Designing a minibinder against a DUF2147 domain-containing protein

The most distinctive residue of this site is a phenylalanine, carried on a loop between two strands and flanked by tyrosines and aliphatic side chains. It belongs to our target, a DUF2147 domain-containing protein from Bacteroidota. Every structure and every effect on binding described here is a computational prediction, and none is a measurement.

The target sequence is: MKTIFLFLMGLILSTSIYAQESSVFGVWKTIDDETGEAKAYVEIYKDQNDTMSGKIIKLLQDDEDTICEKCPGDKKNQKVIGMQIIWDMIKNGDQWIDGEVLKPENGKTYSCKVWVEGDKLQVRGYIGFVYRTQTWLRVE

The starting binder, 66 residues long, is: MSIEEQVQETKRRLLEWFPEQGQPEVQADEDMAKDDLLEFEGRGYESDEDLIEEVSEYAKNLFLNQ

Co-folded model of the target and the binder:
Amino acid sequence: MKTIFLFLMGLILSTSIYAQESSVFGVWKTIDDETGEAKAYVEIYKDQNDTMSGKIIKLLQDDEDTICEKCPGDKKNQKVIGMQIIWDMIKNGDQWIDGEVLKPENGKTYSCKVWVEGDKLQVRGYIGFVYRTQTWLRVE
Amino acid sequence: MSIEEQVQETKRRLLEWFPEQGQPEVQADEDMAKDDLLEFEGRGYESDEDLIEEVSEYAKNLFLNQ
């Protein structure tokens, strides 16, 4: 009648899961939806007030000293590496919504919706009711 | 014309127009298009055709001015 204790210890140890792969957070390789080219690594992180943000941490096609000449405001002529390009994203179920994404190549900002599909991140940018979607690939 | 038919016609015009102008291929969010049609309807219009044209032109101009 004293063999029951060993089963409970074994069950506790077997509950490890791969929560990281289902998460929006981490490092993503951006893929241009027109050319299929990999352009950058973006780190997606939890910001203040439980919002999600993203910053460029690596450029794959351009020099590390590349600046954003077309960016608005205080981002104008700043280094692209280290620049926050996604901000104010709010979690809504399985999606992140109501935030914005900046495209440094043209300095334009789009309303965006973001969600995870396995190892892929769908990044949808809007102008009015029209949109385009990029699919980014998980690095970490 | 029903609101749903107005949404589909507005979408059809835009999805045909963007590629014809050499612009990037786009998609349309039907719920957001419906919201715009209802907003423009509230401003007044003479016919369903005029309403669809106004919303379609508004969407085109937003995209071109980005």
């Amino acid at each position: 009648m004293k063999t029951i204790f060993l089963f409970l210890m074994g069950l506790i140890l077997s509950t490890s899961i791969y929560a990281q792969e289902s998460s929006v957070f981490g490092v993503w390789k951006t893929i241009d939806d027109e050319t299929g080219e990999a352009k950058a690594y973006v780190e997606i992180y939890k910001d203040q007030n439980d919002t999600m943000s993203g910053k460029i941490i690596k450029l794959l096609q351009d020099d590390e000293d590349t600046i954003c000449e077309k960016c608005p405001g205080d981002k104008k002529n700043q280094k692209v590496i280290g620049m926050q390009i996604i901000w104010d994203m709010i979690k809504n179920g399985d999606q992140w919504i109501d935030g914005e994404v900046l495209k440094p190549e043209n300095g334009k900002t789009y309303s965006c919706k973001v969600w995870v599909e396995g190892d892929k991140l769908q990044v949808r940018g809007y102008i009015g009711f029209v949109y385009r979607t990029q699919t980014w690939l998980r690095v970490e | 014309m029903s609101i749903e038919e107005q949404v589909q016609e507005t979408k059809r015009r835009l999805l045909e127009w963007f590629p014809e102008q050499g612009q990037p291929e786009v998609q349309a969010d039907e719920d957001m298009a419906k919201d715009d049609l209802l907003e423009f309807e509230g401003r007044g219009y003479e016919s369903d055709e005029d309403l669809i044209e106004e919303v379609s032109e508004y969407a085109k101009n937003l995209f071109l001015n980005q």

In the starting model, the binder's three helices gather around that phenylalanine, target F129, touching it with L14, M32, A33, D36, V55 and A59. The binder loop between helices 1 and 2 adds A28 and makes backbone hydrogen bonds to target F129 and Y131. The binder's C-terminal end reaches target K108 and I127. Each mutant below is made from the best design so far, the current lead, and compared with it. All replacements are in the binder.

We begin in helix 3 with A59N, and the bottom line is far poorer predicted binding. The alanine rests its methyl group on target F129, whereas the asparagine mutant cannot be placed on the target with confidence. A larger, polar amide probably fits badly so close to the ring.

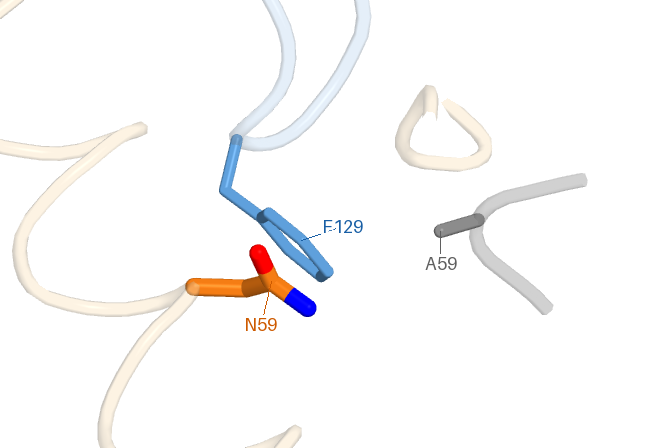
A59N laid onto the earlier design's pose beside target F129, with the old side chain gray, the new one orange and target residues blue. Dashes in these pictures mark polar contacts in a single prediction; the text counts only contacts that most of the models share.

A28R, in the loop, leaves the design a much weaker binder in the prediction. This alanine also touches target F129, and with arginine no reliable complex emerges. The likely difficulty is bringing a long, charged side chain into nonpolar surroundings.

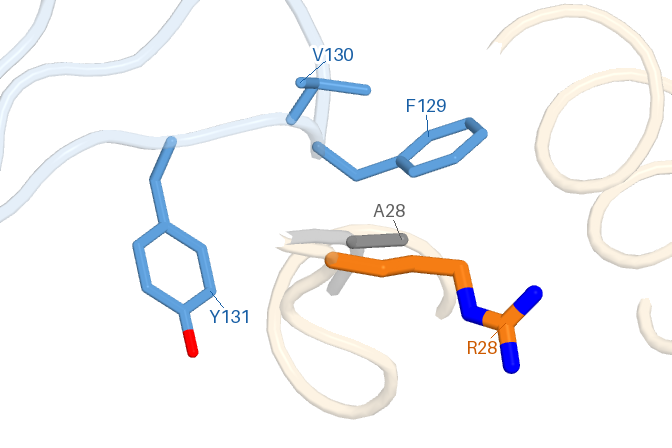
A28R with target F129, V130 and Y131.

Given E25W, the mutant is expected to bind about as well as the current lead. The loop glutamate only grazes target R132, while tryptophan lies against both E34 and R132. Added contact does not guarantee a gain, and the replacement is not kept.

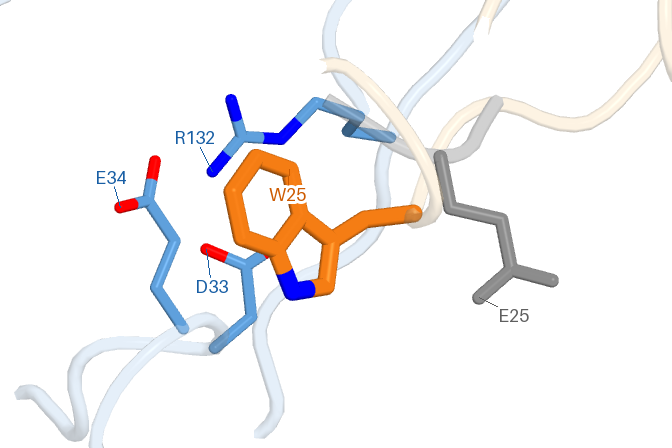
E25W with target D33, E34 and R132.

The predicted effect of A28F on binding is roughly neutral. Phenylalanine meets target F129, as alanine does. Position 28 can apparently accommodate bulk, which suggests that arginine's problem is its charge more than its size. The starting design remains the current lead.

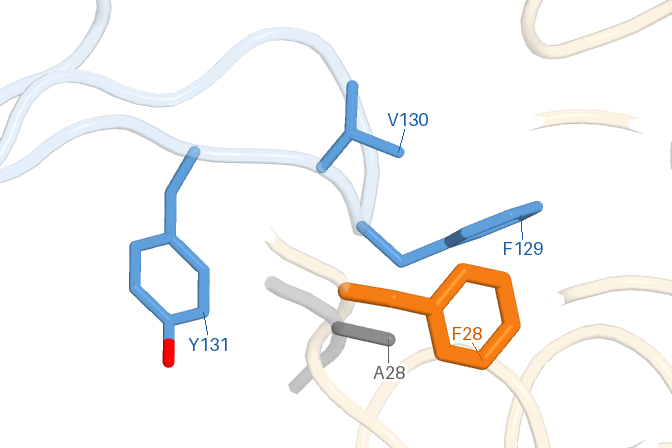
A28F beside target F129, V130 and Y131.

Should D29F be adopted, the target is predicted to be held far more weakly. The loop aspartate lies against target Y126 and Y131, and its backbone hydrogen bonds to that of F129. With phenylalanine, the binder's placement becomes uncertain. An aromatic ring might seem a natural partner for tyrosines, but this spot may need something short and polar.

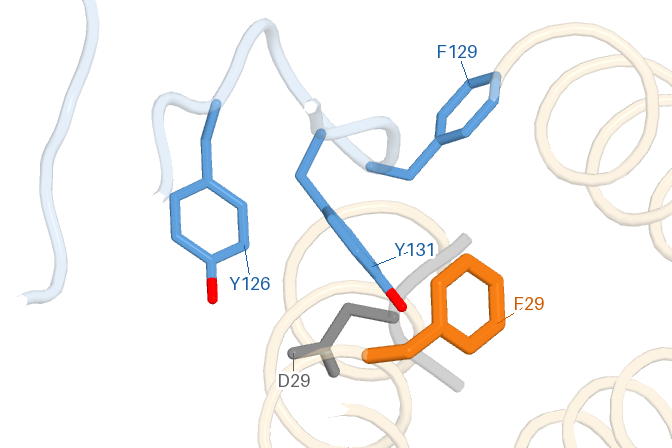
D29F with target Y126, F129 and Y131.

For M32A, in helix 2, the bottom line is much poorer computed binding. Methionine spans target Y126 and F129, and the alanine mutant has no dependable docked arrangement. A flexible, sulfur-containing chain fits well against aromatic rings, and a methyl group presumably cannot reach far enough to substitute.

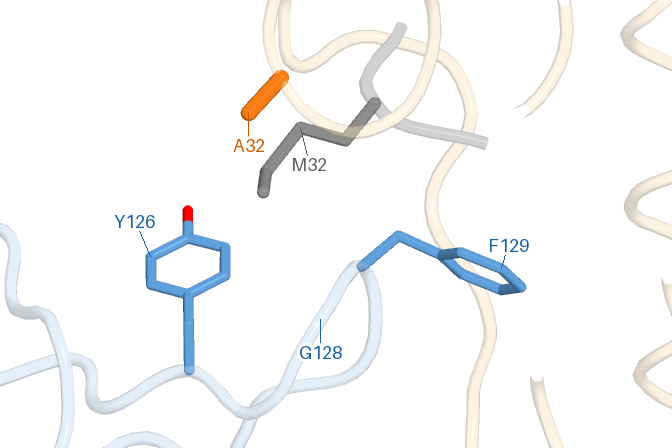
M32A laid onto the earlier design's pose, with target Y126, G128 and F129.

Q66M, at the C-terminus, leaves us with a weaker predicted binder. Glutamine touches target K108 and I127, and its backbone hydrogen bonds to K108. Methionine keeps all of this and adds target Y110, so the contacts do not explain the loss. A polar side chain may simply suit the chain end better.

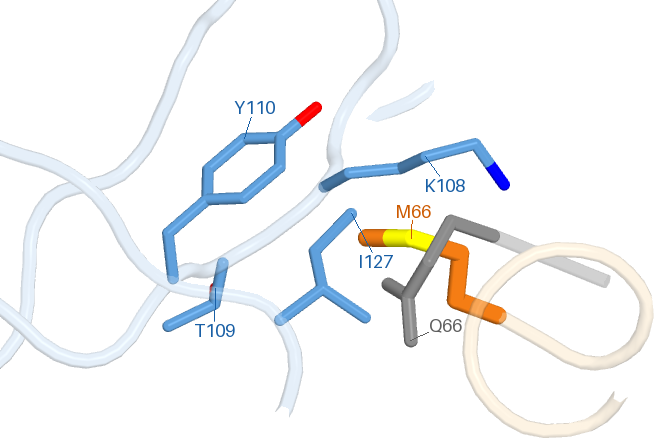
Q66M with target K108, T109, Y110 and I127.

Given F63M, the mutant is expected to fall short of the current lead. Both side chains reach from helix 3 to target I127. Since the partner is unchanged, we can only infer that a broad, rigid ring covers the isoleucine better than a flexible chain does.

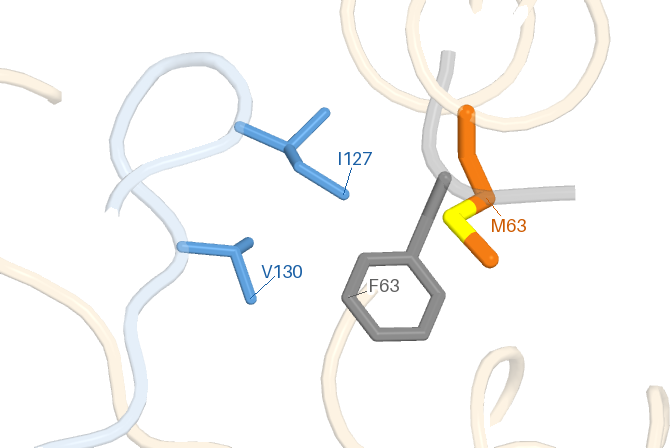
F63M beside target I127 and V130.

The effect of V26W on modelled binding is an improvement. From the loop, valine touches target V130 and R132. Tryptophan keeps both and extends to I127 and Y131, while binder L14 gains contact with target V130. The large indole seems to cover a mostly nonpolar stretch that valine leaves open. This mutant becomes the current lead.

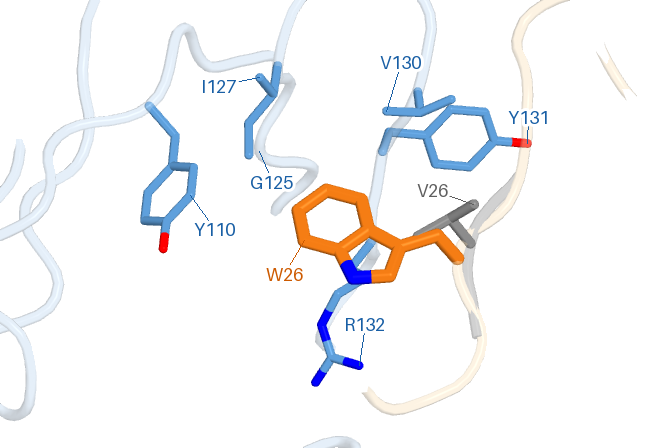
V26W with target Y110, G125, I127, V130, Y131 and R132.

Should Q27M be adopted, we expect a far weaker hold on the target. In the current lead, Q27 pairs its backbone with that of target Y131, lies against the tyrosine and makes a further hydrogen bond to it. The methionine mutant yields no trustworthy complex. Methionine offers the same backbone groups, so the polar tip of the side chain may be what matters.

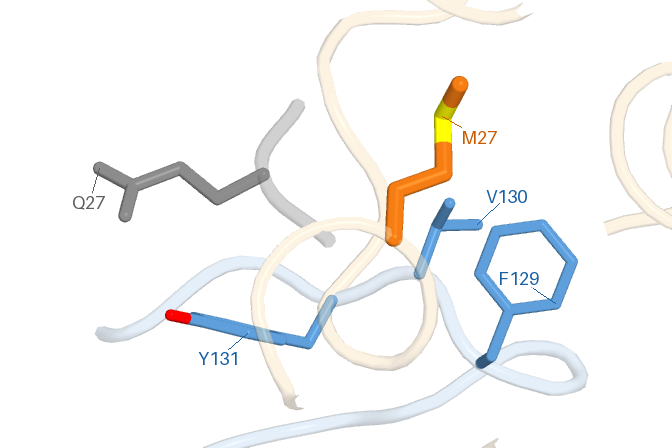
Q27M laid onto the earlier design's pose, with target F129, V130 and Y131.

The bottom line on P24N is poorer predicted binding. In the current lead, this loop proline rests on target E34 and R132, whereas asparagine finds no lasting partner. Binder D29 gains packing and a hydrogen bond with target Y126, but that does not compensate. Proline restricts the backbone, so it may also help to shape the loop.

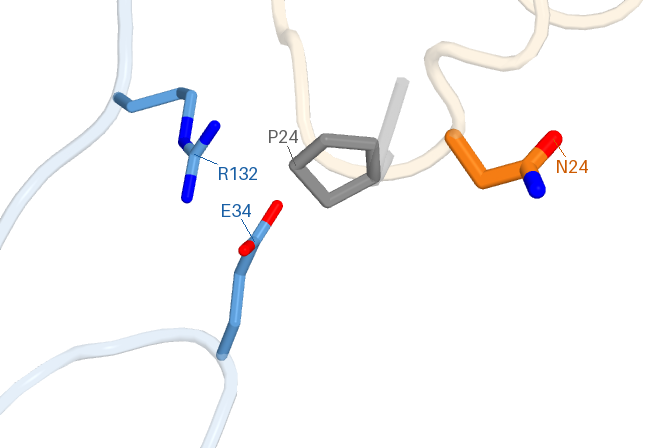
P24N near target E34 and R132.

A28I leaves the design a stronger binder, as modelled. Isoleucine touches target F129 just as alanine does, but the contacts around it shift. Binder D29 now meets and hydrogen bonds to target Y126, and binder E25 settles against target R132. Meanwhile binder L14 loses target V130, and binder P24 loses target E34 and R132. A branched, nonpolar side chain plausibly seats the loop better overall. The current lead is now V26W+A28I.

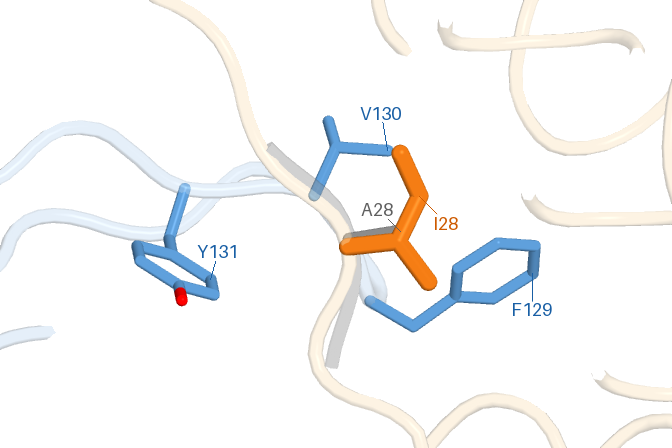
A28I with target F129, V130 and Y131.

Given D29R, the mutant is expected to fall far short of the current lead. Arginine retains the aspartate's contacts with target Y126, F129 and Y131, but it puts a positive charge near target K113. Binder Q66 also loses its backbone hydrogen bond to target K108. Repulsion is a likely contributor, and the earlier phenylalanine result suggests that size counts too.

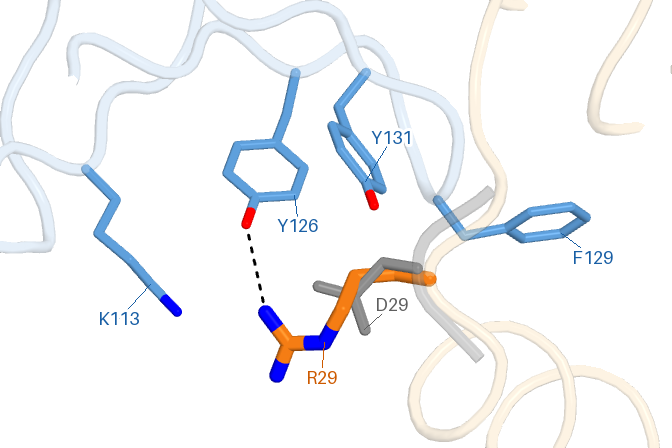
D29R with target K113, Y126, F129 and Y131.

The computed effect of Q27E, judged against the current lead, is about neutral. Glutamate preserves both the backbone pairing and the packing with target Y131. It has nearly the shape of glutamine and also ends in a polar group, which may be why it is tolerated. We keep Q27.

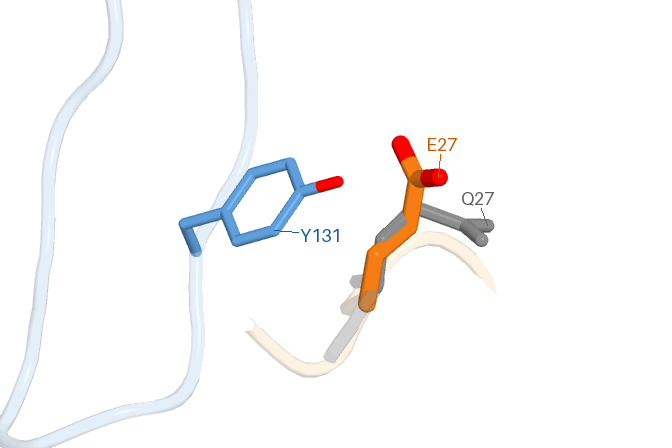
Q27E beside target Y131.

Should A33I be adopted, the predicted hold on the target is much weaker. Either residue reaches target F129 from helix 2, but with isoleucine, binder T10 and I28 lose that ring while binder D29 moves against it. Binder P24 also takes the place of E25 on target R132. The extra bulk appears to disturb the fit around F129.

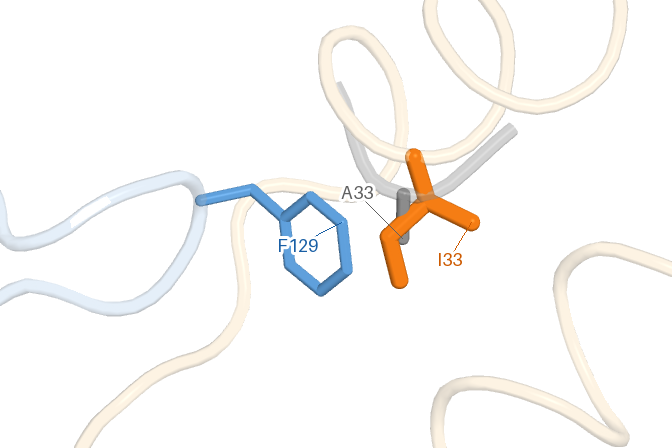
A33I beside target F129.

For I28Q, the bottom line is far poorer binding in the prediction. Isoleucine sits against target F129, and with glutamine the binder has no well-defined position. Glutamine is uncharged yet fares as badly as arginine, so the simplest reading is that position 28 needs to be nonpolar.

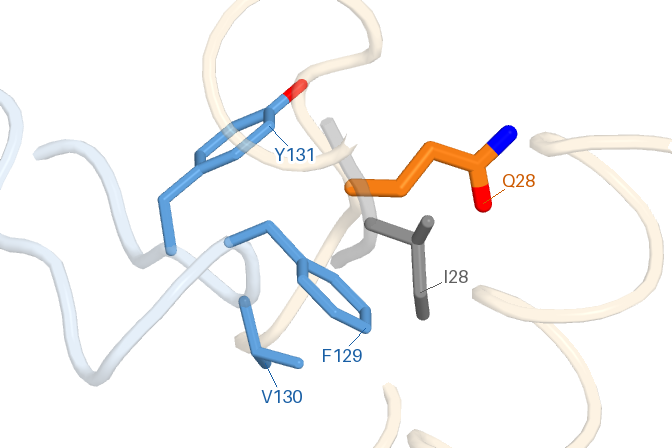
I28Q with target F129, V130 and Y131.

Q23W leaves a binder that is predicted to be weaker. The loop glutamine only brushes target R132, and tryptophan makes no consistent contact, so the interface offers little explanation. A large hydrophobic group with nothing to cover may be a liability.

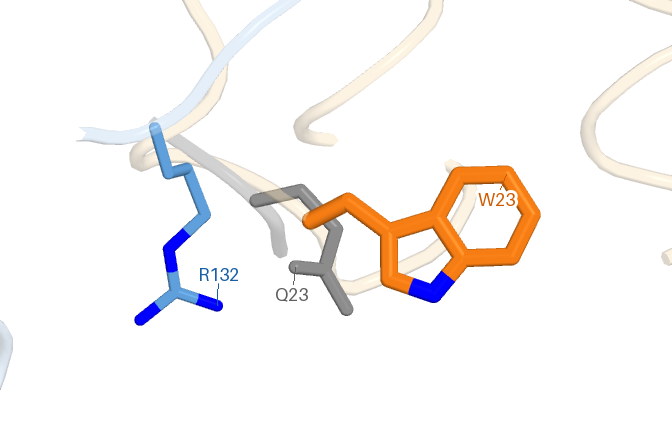
Q23W near target R132.

Given E25L, the mutant is expected to surpass the current lead. Glutamate touches target R132 but lies close to the like charge of target D33. Leucine removes that repulsion and fits against D33, E34 and R132. Tryptophan also removes the charge, with no gain in the starting design, so leucine's size or the altered loop probably matters as well. E25L is carried forward.

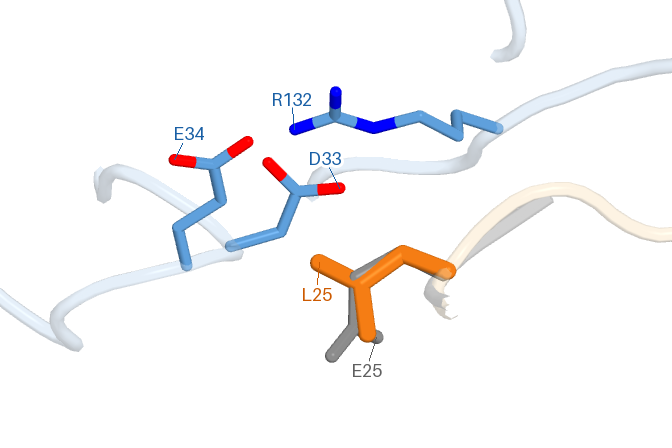
E25L with target D33, E34 and R132.

Should Q27I be adopted, the target is expected to be held far more loosely. Isoleucine keeps the backbone pairing and packing with target Y131, but binder L25 loses target D33, E34 and R132. Branching near the backbone may shift the loop, although the result with unbranched methionine points also to the missing polar tip.

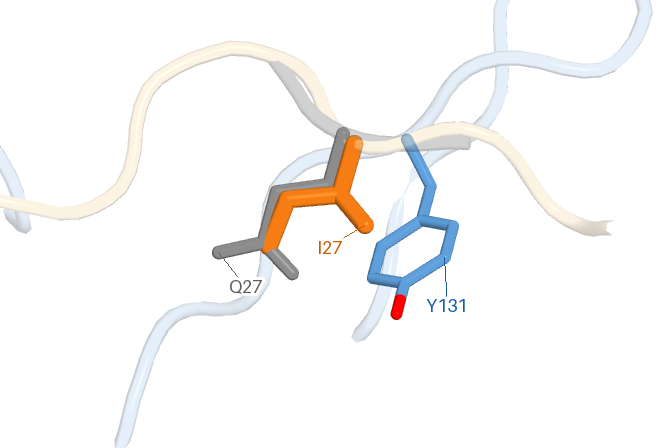
Q27I beside target Y131.

The best design overall is E25L+V26W+A28I. It is predicted to bind far better than the start, and its interface is modelled with confidence.

Its sequence is: MSIEEQVQETKRRLLEWFPEQGQPLWQIDEDMAKDDLLEFEGRGYESDEDLIEEVSEYAKNLFLNQ

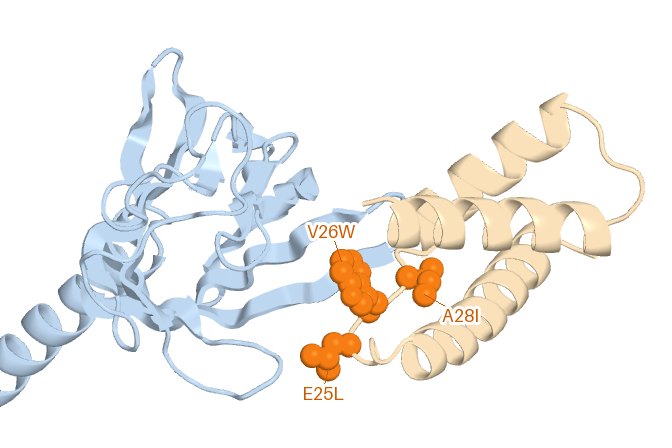
The whole final complex, with the target pale blue, the binder pale orange and the side chains that differ from the start as orange spheres.

What does this target want from a binder? The predictions favor a close enclosure of target F129, formed in the final design by binder T10, L14, I28, M32, A33, D36, V55 and A59. Within it, they favor small residues at 33 and 59, the reach of methionine at 32, and a nonpolar side chain at 28, where isoleucine is the best of those tried.

Along the neighboring target strand, they favor a binder loop that pairs its backbone with target F129 and Y131. That loop does best with leucine at 25, a large aromatic at 26, glutamine or glutamate at 27 and the short aspartate at 29. Toward the edges, they favor keeping binder Q23, P24, F63 and Q66.

The predictions argue against crowding target F129 from positions 33 and 59, putting polar groups at 28, and placing like charges beside target D33 or K113. They also argue against adding hydrophobic residues indiscriminately, since those tried at binder positions 23, 27, 29 and 66 all lower predicted binding.